Residue replacements in a minibinder against an N-acetyltransferase family protein

The target is an N-acetyltransferase family protein from the Vibrio orientalis group, possibly a single domain of it.

Target sequence: MEIRAGKLDDVAAITDIFNYYIEHTNARFEEHVFTQENRRHWFSQFSCNSKHQLFVATDNSELLGFACSQPYRDISAFEETTEVTVYLVSAARGRGVGSKLYSQLLSSISNYGVHRVLSGIALPNDASVALHKRFGFREIGVFNEYAKKNGQYISSVWLEKSLN

Starting binder sequence: SNLSDNEKLKLLKKDVDAFIDYAKANPGMTLDEVKKELDKIVLKYFGGDYPKHRILNILKSLKESGLSHEEAVMRLGFKYIYIISRMVEARQ

Here is the predicted structure of the unmutated complex.
Amino acid sequence: MEIRAGKLDDVAAITDIFNYYIEHTNARFEEHVFTQENRRHWFSQFSCNSKHQLFVATDNSELLGFACSQPYRDISAFEETTEVTVYLVSAARGRGVGSKLYSQLLSSISNYGVHRVLSGIALPNDASVALHKRFGFREIGVFNEYAKKNGQYISSVWLEKSLN
Amino acid sequence: SNLSDNEKLKLLKKDVDAFIDYAKANPGMTLDEVKKELDKIVLKYFGGDYPKHRILNILKSLKESGLSHEEAVMRLGFKYIYIISRMVEARQ
Repeated sequence: MEIRAGKLDDVAAITDIFNYYIEHTNARFEEHVFTQENRRHWFSQFSCNSKHQLFVATDNSELLGFACSQPYRDISAFEETTEVTVYLVSAARGRGVGSKLYSQLLSSISNYGVHRVLSGIALPNDASVALHKRFGFREIGVFNEYAKKNGQYISSVWLEKSLN
Repeated sequence: SNLSDNEKLKLLKKDVDAFIDYAKANPGMTLDEVKKELDKIVLKYFGGDYPKHRILNILKSLKESGLSHEEAVMRLGFKYIYIISRMVEARQ
């Protein structure tokens, strides 16, 4: 298994992962799946040597998952705050892939003036909450039933990690 | 003008995609030259009113990246589309 920076050739597989979560879970709140074109444009926000990076986990050229850091909001007041997320294919769960992705991501962005790292996790998701706590995130609070998808109300827990 | 921001964005995407196809096939074209041509495309539809600093940041990173010419050109063009798309969204 290899952890490396994402490339444009990865976008097709990344799009498939997003669309699995959109169609089959409550982890994403989008009503409609993404096109590959949409995700190619989205991918352009990531670069090496920045606050905003994307890493992939691969095994024999097969993409197992990805993690990325994005602007929390596109306002200068939040310039030193990133939002991070990790998504795995189902077959990659329980193999330490999320830990390896977050280890690389959080280490890499720590050199670029990131002060706070945020993550929102749709509930229930004990595995993701446990992963975030292992990386030093602290629970800030729960937005109770703040989203509705397929007739079901969905809560999220938000967590914060300090970087310097 | 009779064109909405969404109609201008659609035309901008078409022009950027066509230029990317040309520029990625031309490895003698530097990323600075590619940026100059993409700036002209944005100027055509939206004038100078876009966050130029974000383009300069990604350009610096792409120059340092070790990416192939083709991938660097595509990422730069896609960044223009992404930034302008976000700008149009924010106006609505």

All structures and effects on binding described here are computed, not measured.

Against the working design, initially the starting sequence, Ile58Val with Glu64Ser is predicted to leave a much poorer binder. In the binder's third helix, Ile58 rests against target Ser47 and Glu64 grazes target Asn49. The mutant has no reliable placement on the target. Shorter side chains may fall short of this loop, but neither can be singled out, and both are dropped.

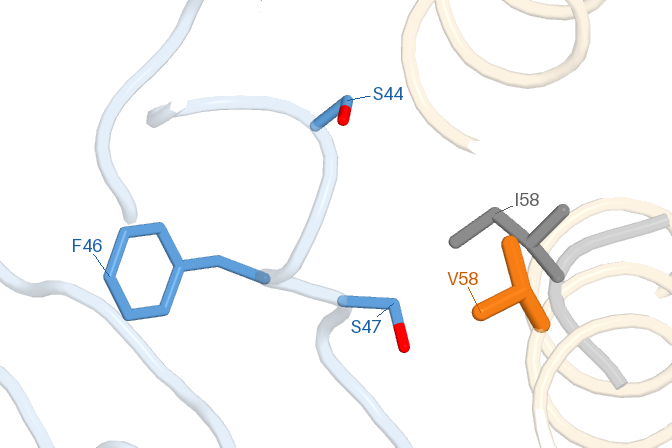
Ile58Val near target Ser44, Phe46 and Ser47, with the old side chain gray, the new one orange and target residues blue. Throughout, dashed lines are the polar contacts of just the one model drawn; only those that persist from model to model count as bonds in the text.

Following Lys13Ile, predicted affinity decreases sharply relative to the working design. Lys13, in the binder's first helix, has no consistent contact with the target, yet the mutant cannot be docked with confidence. The contacts do not explain this result. Lys13 stays.

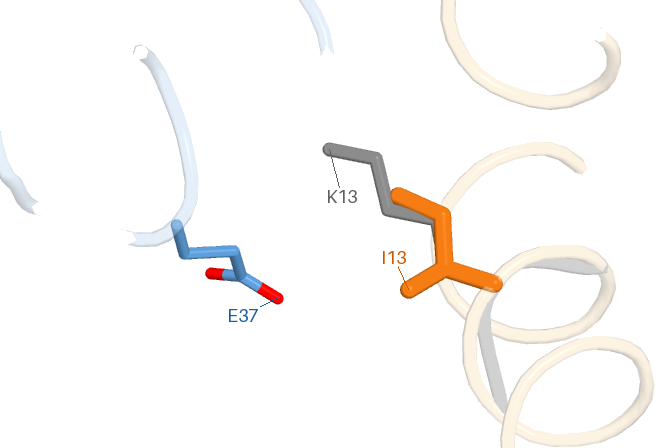
Lys13Ile, overlaid on the earlier pose, with target Glu37.

Once Phe78Ile and Tyr82Glu are made, the modelled interaction is severely undermined. Both sit in the binder's fourth helix, where Phe78 lies against target Leu8, Arg40 and His41, and Tyr82 against target His41, Trp42 and Gln45. No dependable complex emerges. Removing both rings probably strips away much of the packing surface, and the pair is discarded.

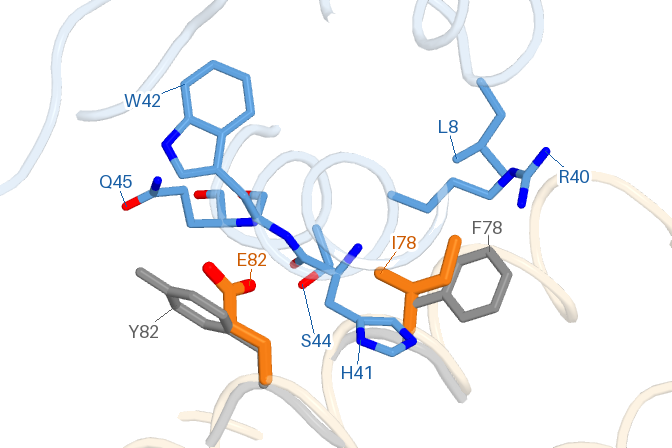
Phe78Ile and Tyr82Glu, overlaid on the earlier pose, with target Leu8, Arg40, His41, Trp42 and Gln45.

Swapping in Arg54Glu is expected to give a weaker binder than the working design. Arg54, in the binder's third helix, leans on target Asp74 and forms a salt bridge with it. Glutamate instead brings like charges together, and the hydrogen bond from binder Ser61 to the target Cys48 backbone also disappears. Repulsion is the likely cause, and the replacement is not kept.

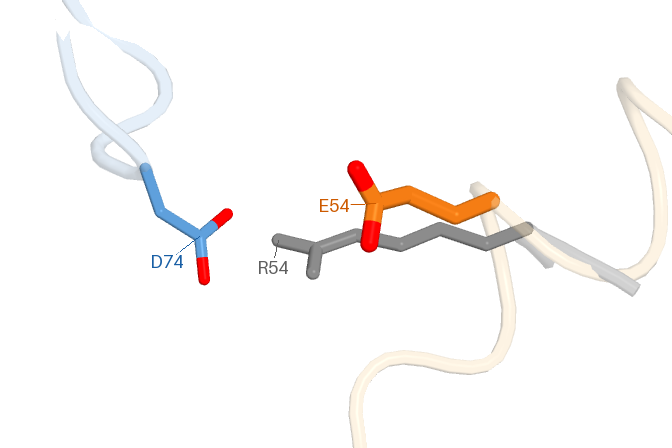
Arg54Glu with target Asp74.

With Ser61Asn and Ser65Lys, the binder is predicted to rank far below the working design. In its third helix, Ser61 hydrogen-bonds to target Ser47 and the Cys48 backbone, while Ser65 only brushes that cysteine. The mutant's position is uncertain. Larger side chains may crowd a loop that serine can approach closely, so both serines remain.

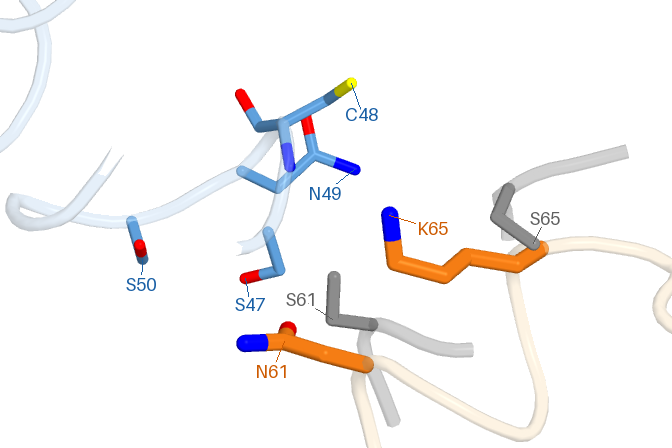
Ser61Asn and Ser65Lys with target Ser47, Cys48, Asn49 and Ser50.

Benchmarked against the working design, the Arg75Lys and Ile81Phe mutant ranks much lower for predicted binding. In the binder's fourth helix, Arg75 hydrogen-bonds to the target Gly6 backbone and lies along target Leu8 and Phe43, while Ile81 meets target His41. No credible binding arrangement is found. Lysine keeps the charge but lacks arginine's flat, hydrogen-bonding tip, and phenylalanine adds bulk. Either could be responsible, and neither is retained.

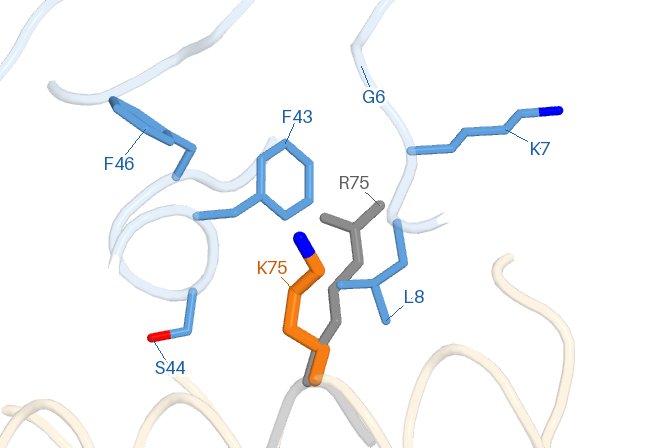
Arg75Lys, overlaid on the earlier pose, with target Gly6, Leu8 and Phe43.

Against the working design, Glu71Leu with Met74Gln is predicted to make a far poorer binder. Both original residues, in the binder's fourth helix, touch target Leu8, and Glu71 also hydrogen-bonds to its backbone. The mutant has no well-defined pose. Leucine's side chain cannot form that bond, and glutamine offers a polar group to a hydrophobic neighbor, so both may contribute. The pair is set aside.

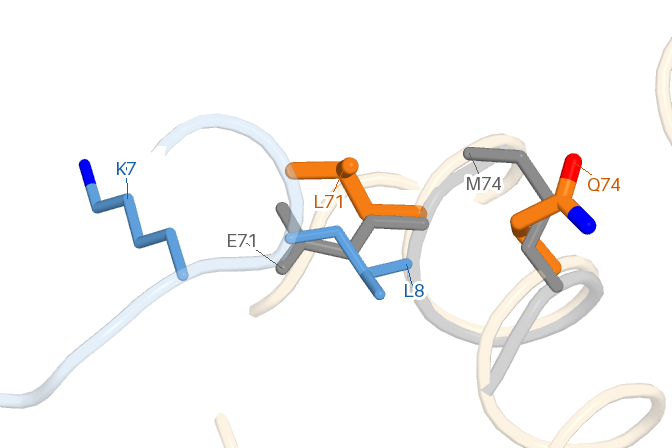
Glu71Leu and Met74Gln, overlaid on the earlier pose, with target Lys7 and Leu8.

Modelled affinity falls steeply after Glu71Tyr and Arg86Asn. Binder Arg86, further along the fourth helix, has only a marginal contact with target Asp74, whereas Glu71 holds the target Leu8 backbone. The mutant cannot be placed reliably. A bulky ring may be a poor substitute for that carboxylate, though its effect is not isolated. The working design is unchanged.

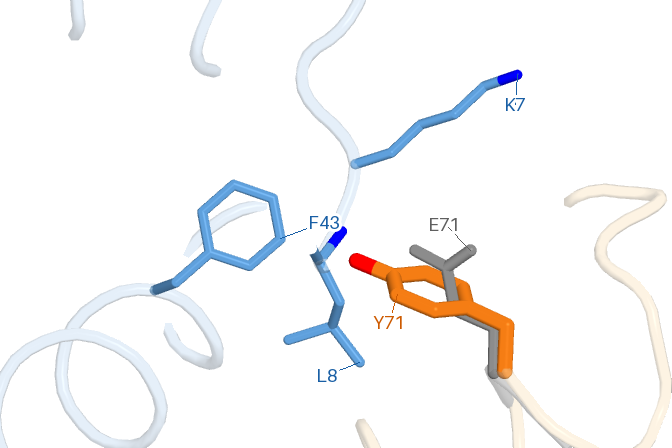
Glu71Tyr, overlaid on the earlier pose, with target Lys7, Leu8 and Phe43.

Once Glu71Leu and Arg75Met are made, the predicted interaction is greatly weakened, and no trustworthy complex forms. The new binder side chains are hydrophobic, but they cannot reproduce the hydrogen bonds to the target backbone at Leu8 and Gly6. This suggests that the patch needs polar partners as well as packing. Both replacements are dropped.

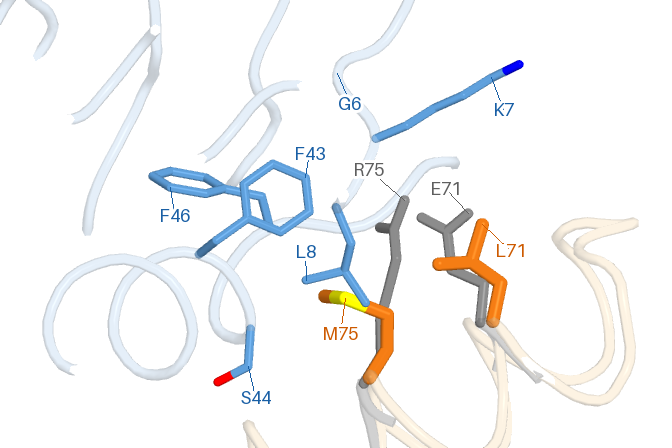
Arg75Met and Glu71Leu, overlaid on the earlier pose, with target Gly6, Leu8 and Phe43.

Swapping in Ile81His is expected to leave a much weaker binder. Binder Ile81 sits against target His41, and this replacement alone leaves the docking unresolved. A branched aliphatic side chain apparently fits here better than a polar ring. Ile81 stays.

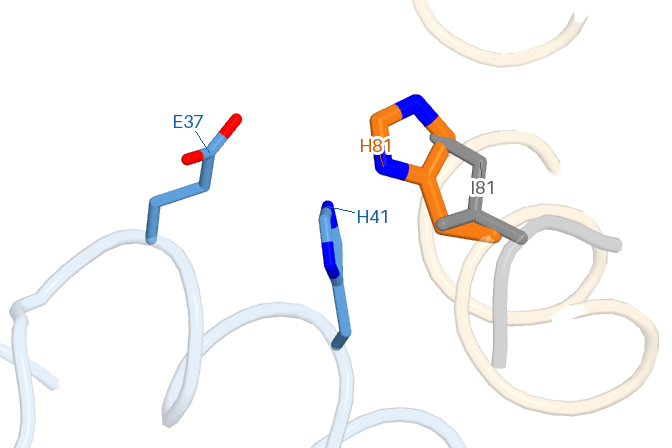
Ile81His, overlaid on the earlier pose, with target Glu37 and His41.

With Arg54Lys, the binder is predicted to rank above the working design. Lysine keeps the salt bridge to target Asp74 without arginine's additional packing. Taken with the glutamate mutant, this points to positive charge as the useful feature, although the contacts do not show why lysine does better. This mutant becomes the working design.

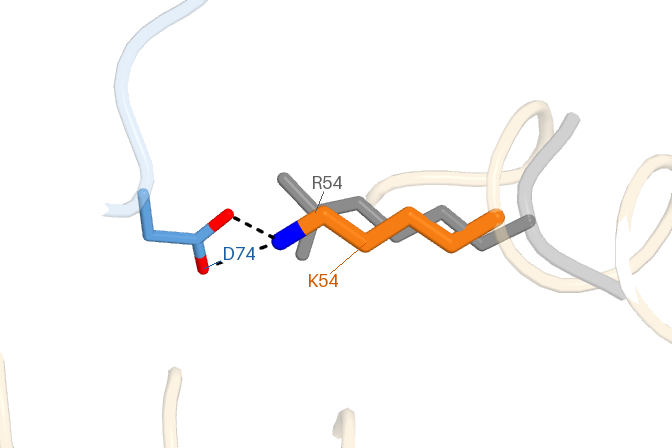
Arg54Lys with target Asp74.

Benchmarked against the new working design, the Glu71Arg and Ile81Trp mutant ranks far lower for predicted binding and has no convincing pose. Arginine cannot accept a hydrogen bond from the target Leu8 backbone as glutamate can, and tryptophan may be too large beside target His41. Their effects cannot be separated, and neither is kept.

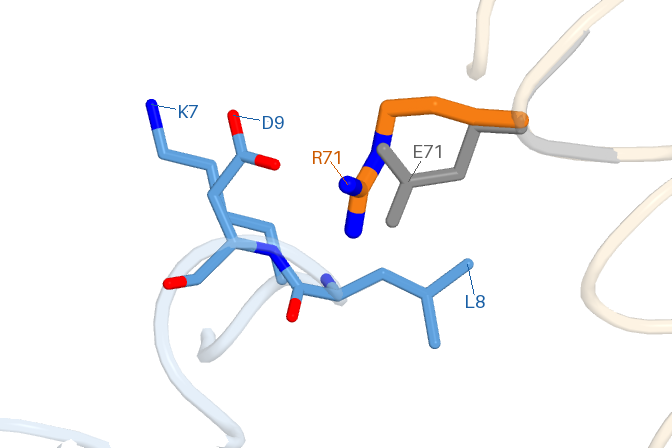
Glu71Arg, overlaid on the earlier pose, with target Lys7, Leu8 and Asp9.

Against the working design, Phe78Tyr with Lys79Ala is predicted to produce a much better binder. Tyrosine preserves the ring's contacts with target Leu8, Arg40 and His41. Alanine gives up lysine's packing against target Ser44, but the binder backbone at both positions still hydrogen-bonds to that serine. New hydrogen bonds join binder Glu64 to target Asn49 and binder Tyr82 to target Gln45. The helices may be settling more favorably, though neither replacement can take sole credit. Both join Lys54 in the working design.

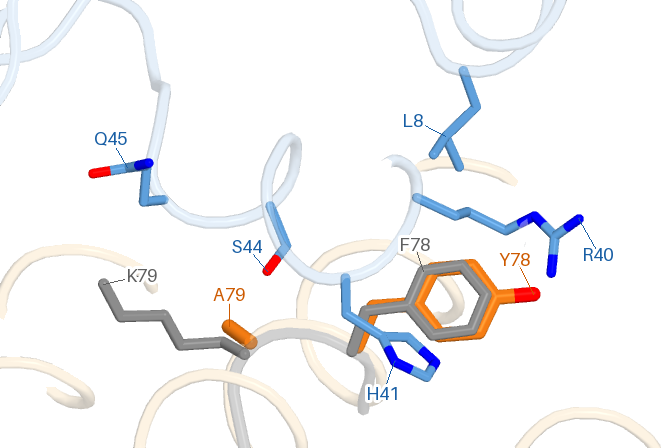
Phe78Tyr and Lys79Ala with target Leu8, Arg40, His41, Ser44 and Gln45.

Following Ser61Glu and Arg75Glu, computed affinity drops far below that of the working design. The original binder residues hydrogen-bond to the target backbone at Cys48 and Gly6, and the mutant finds no reliable position. Glutamate is larger than serine and cannot donate hydrogen bonds as arginine does, so both sites may suffer. The pair is discarded.

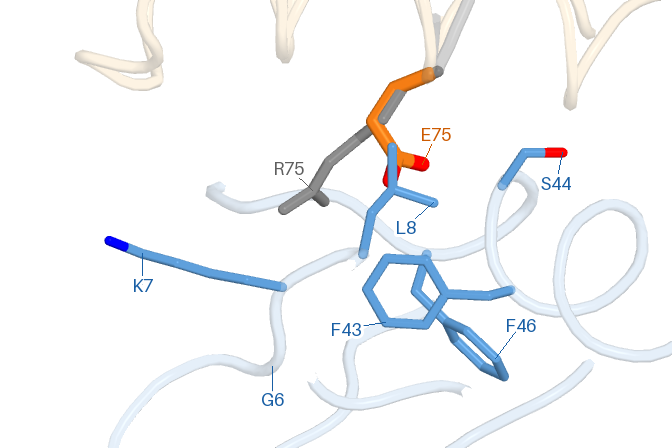
Arg75Glu, overlaid on the earlier pose, with target Gly6, Leu8 and Phe43.

Once Tyr78Trp is made, the modelled interaction is weakened. Tryptophan still meets target Leu8, Arg40 and His41, but its backbone bond to target Ser44 is gone. Binder Glu64 also loses its bond to target Asn49, binder Glu71 its bond to target Leu8, and binder Met74 its packing on that leucine. A new hydrogen bond from binder His53 to target Glu79 and a salt bridge from binder Arg86 to target Asp74 do not compensate. The larger ring probably shifts the binder, so Tyr78 stays.

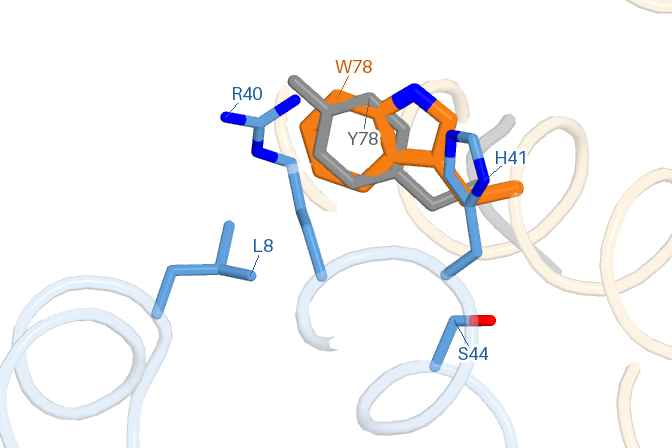
Tyr78Trp with target Leu8, Arg40, His41 and Ser44.

Swapping in Glu71Asp and Arg75Gln is expected to give a weaker binder than the working design. Aspartate only skims target Leu8 and loses the backbone hydrogen bond. Glutamine still touches that leucine but lets go of target Gly6 and Phe43. Binder Arg86 gains a salt bridge to target Asp74, yet the shorter side chains seem to lack the necessary reach. Neither is carried forward.

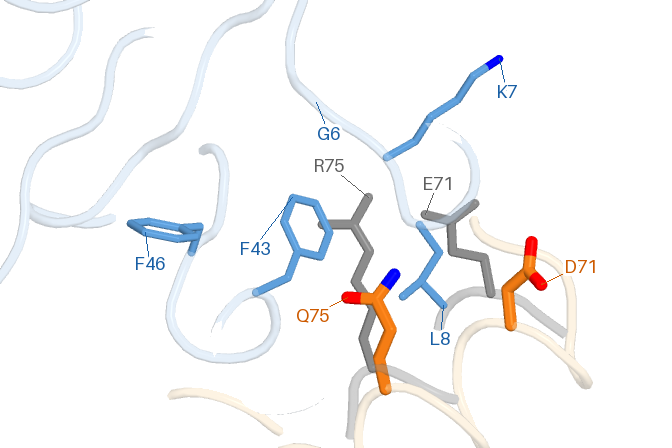
Arg75Gln and Glu71Asp with target Gly6, Leu8 and Phe43.

With Arg75Glu and Tyr78Asp, the binder is predicted to rank far below the working design, and its placement becomes uncertain. Acidic side chains replace the arginine and the ring that flank target Leu8, probably sacrificing both packing and the bond to target Gly6. The pair is dropped.

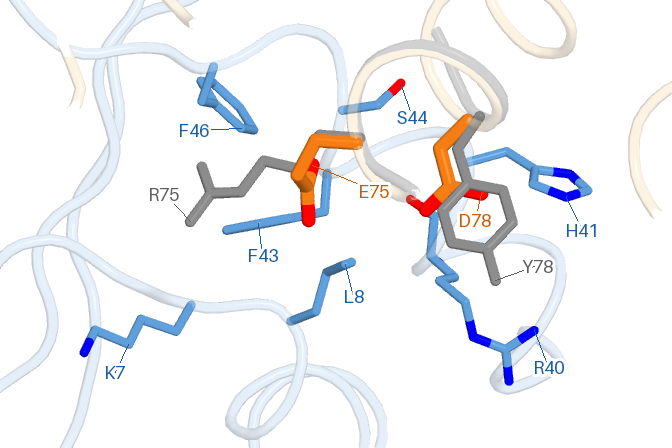
Arg75Glu and Tyr78Asp, overlaid on the earlier pose, with target Leu8, Arg40, His41 and Phe43.

The best design overall carries Arg54Lys, Phe78Tyr and Lys79Ala. It is predicted to bind far better than the start, with a confidently modelled interface.

Final binder sequence: SNLSDNEKLKLLKKDVDAFIDYAKANPGMTLDEVKKELDKIVLKYFGGDYPKHKILNILKSLKESGLSHEEAVMRLGYAYIYIISRMVEARQ

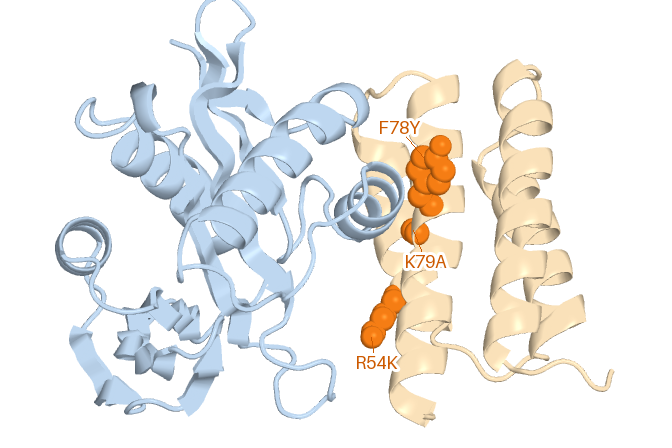
The final complex, with the target pale blue, the binder pale orange and side chains that differ from the start as orange spheres.

The predictions favor a binder whose fourth helix covers target Leu8 and the target helix from Arg40 to Gln45. On the binder, that means long polar side chains, Glu71 and Arg75, reaching the target backbone at Leu8 and Gly6, with Met74 supplying hydrophobic contact. It also means Tyr78 paired with a small Ala79, aliphatic Ile81 against target His41, and Tyr82 both packing and bonding to target Gln45. The binder's third helix adds a small Ser61 at target Ser47 and Cys48, Glu64 at target Asn49, and a positive charge, preferably Lys54, opposite target Asp74.

The predictions disfavor an acid at binder position 54, tryptophan at 78, histidine at 81 and isoleucine at 13, the last for reasons the contacts leave open. Shortening the side chains at 71 and 75, making them hydrophobic, or removing the rings at 78 and 82 also looks best avoided, though that evidence comes only from paired replacements.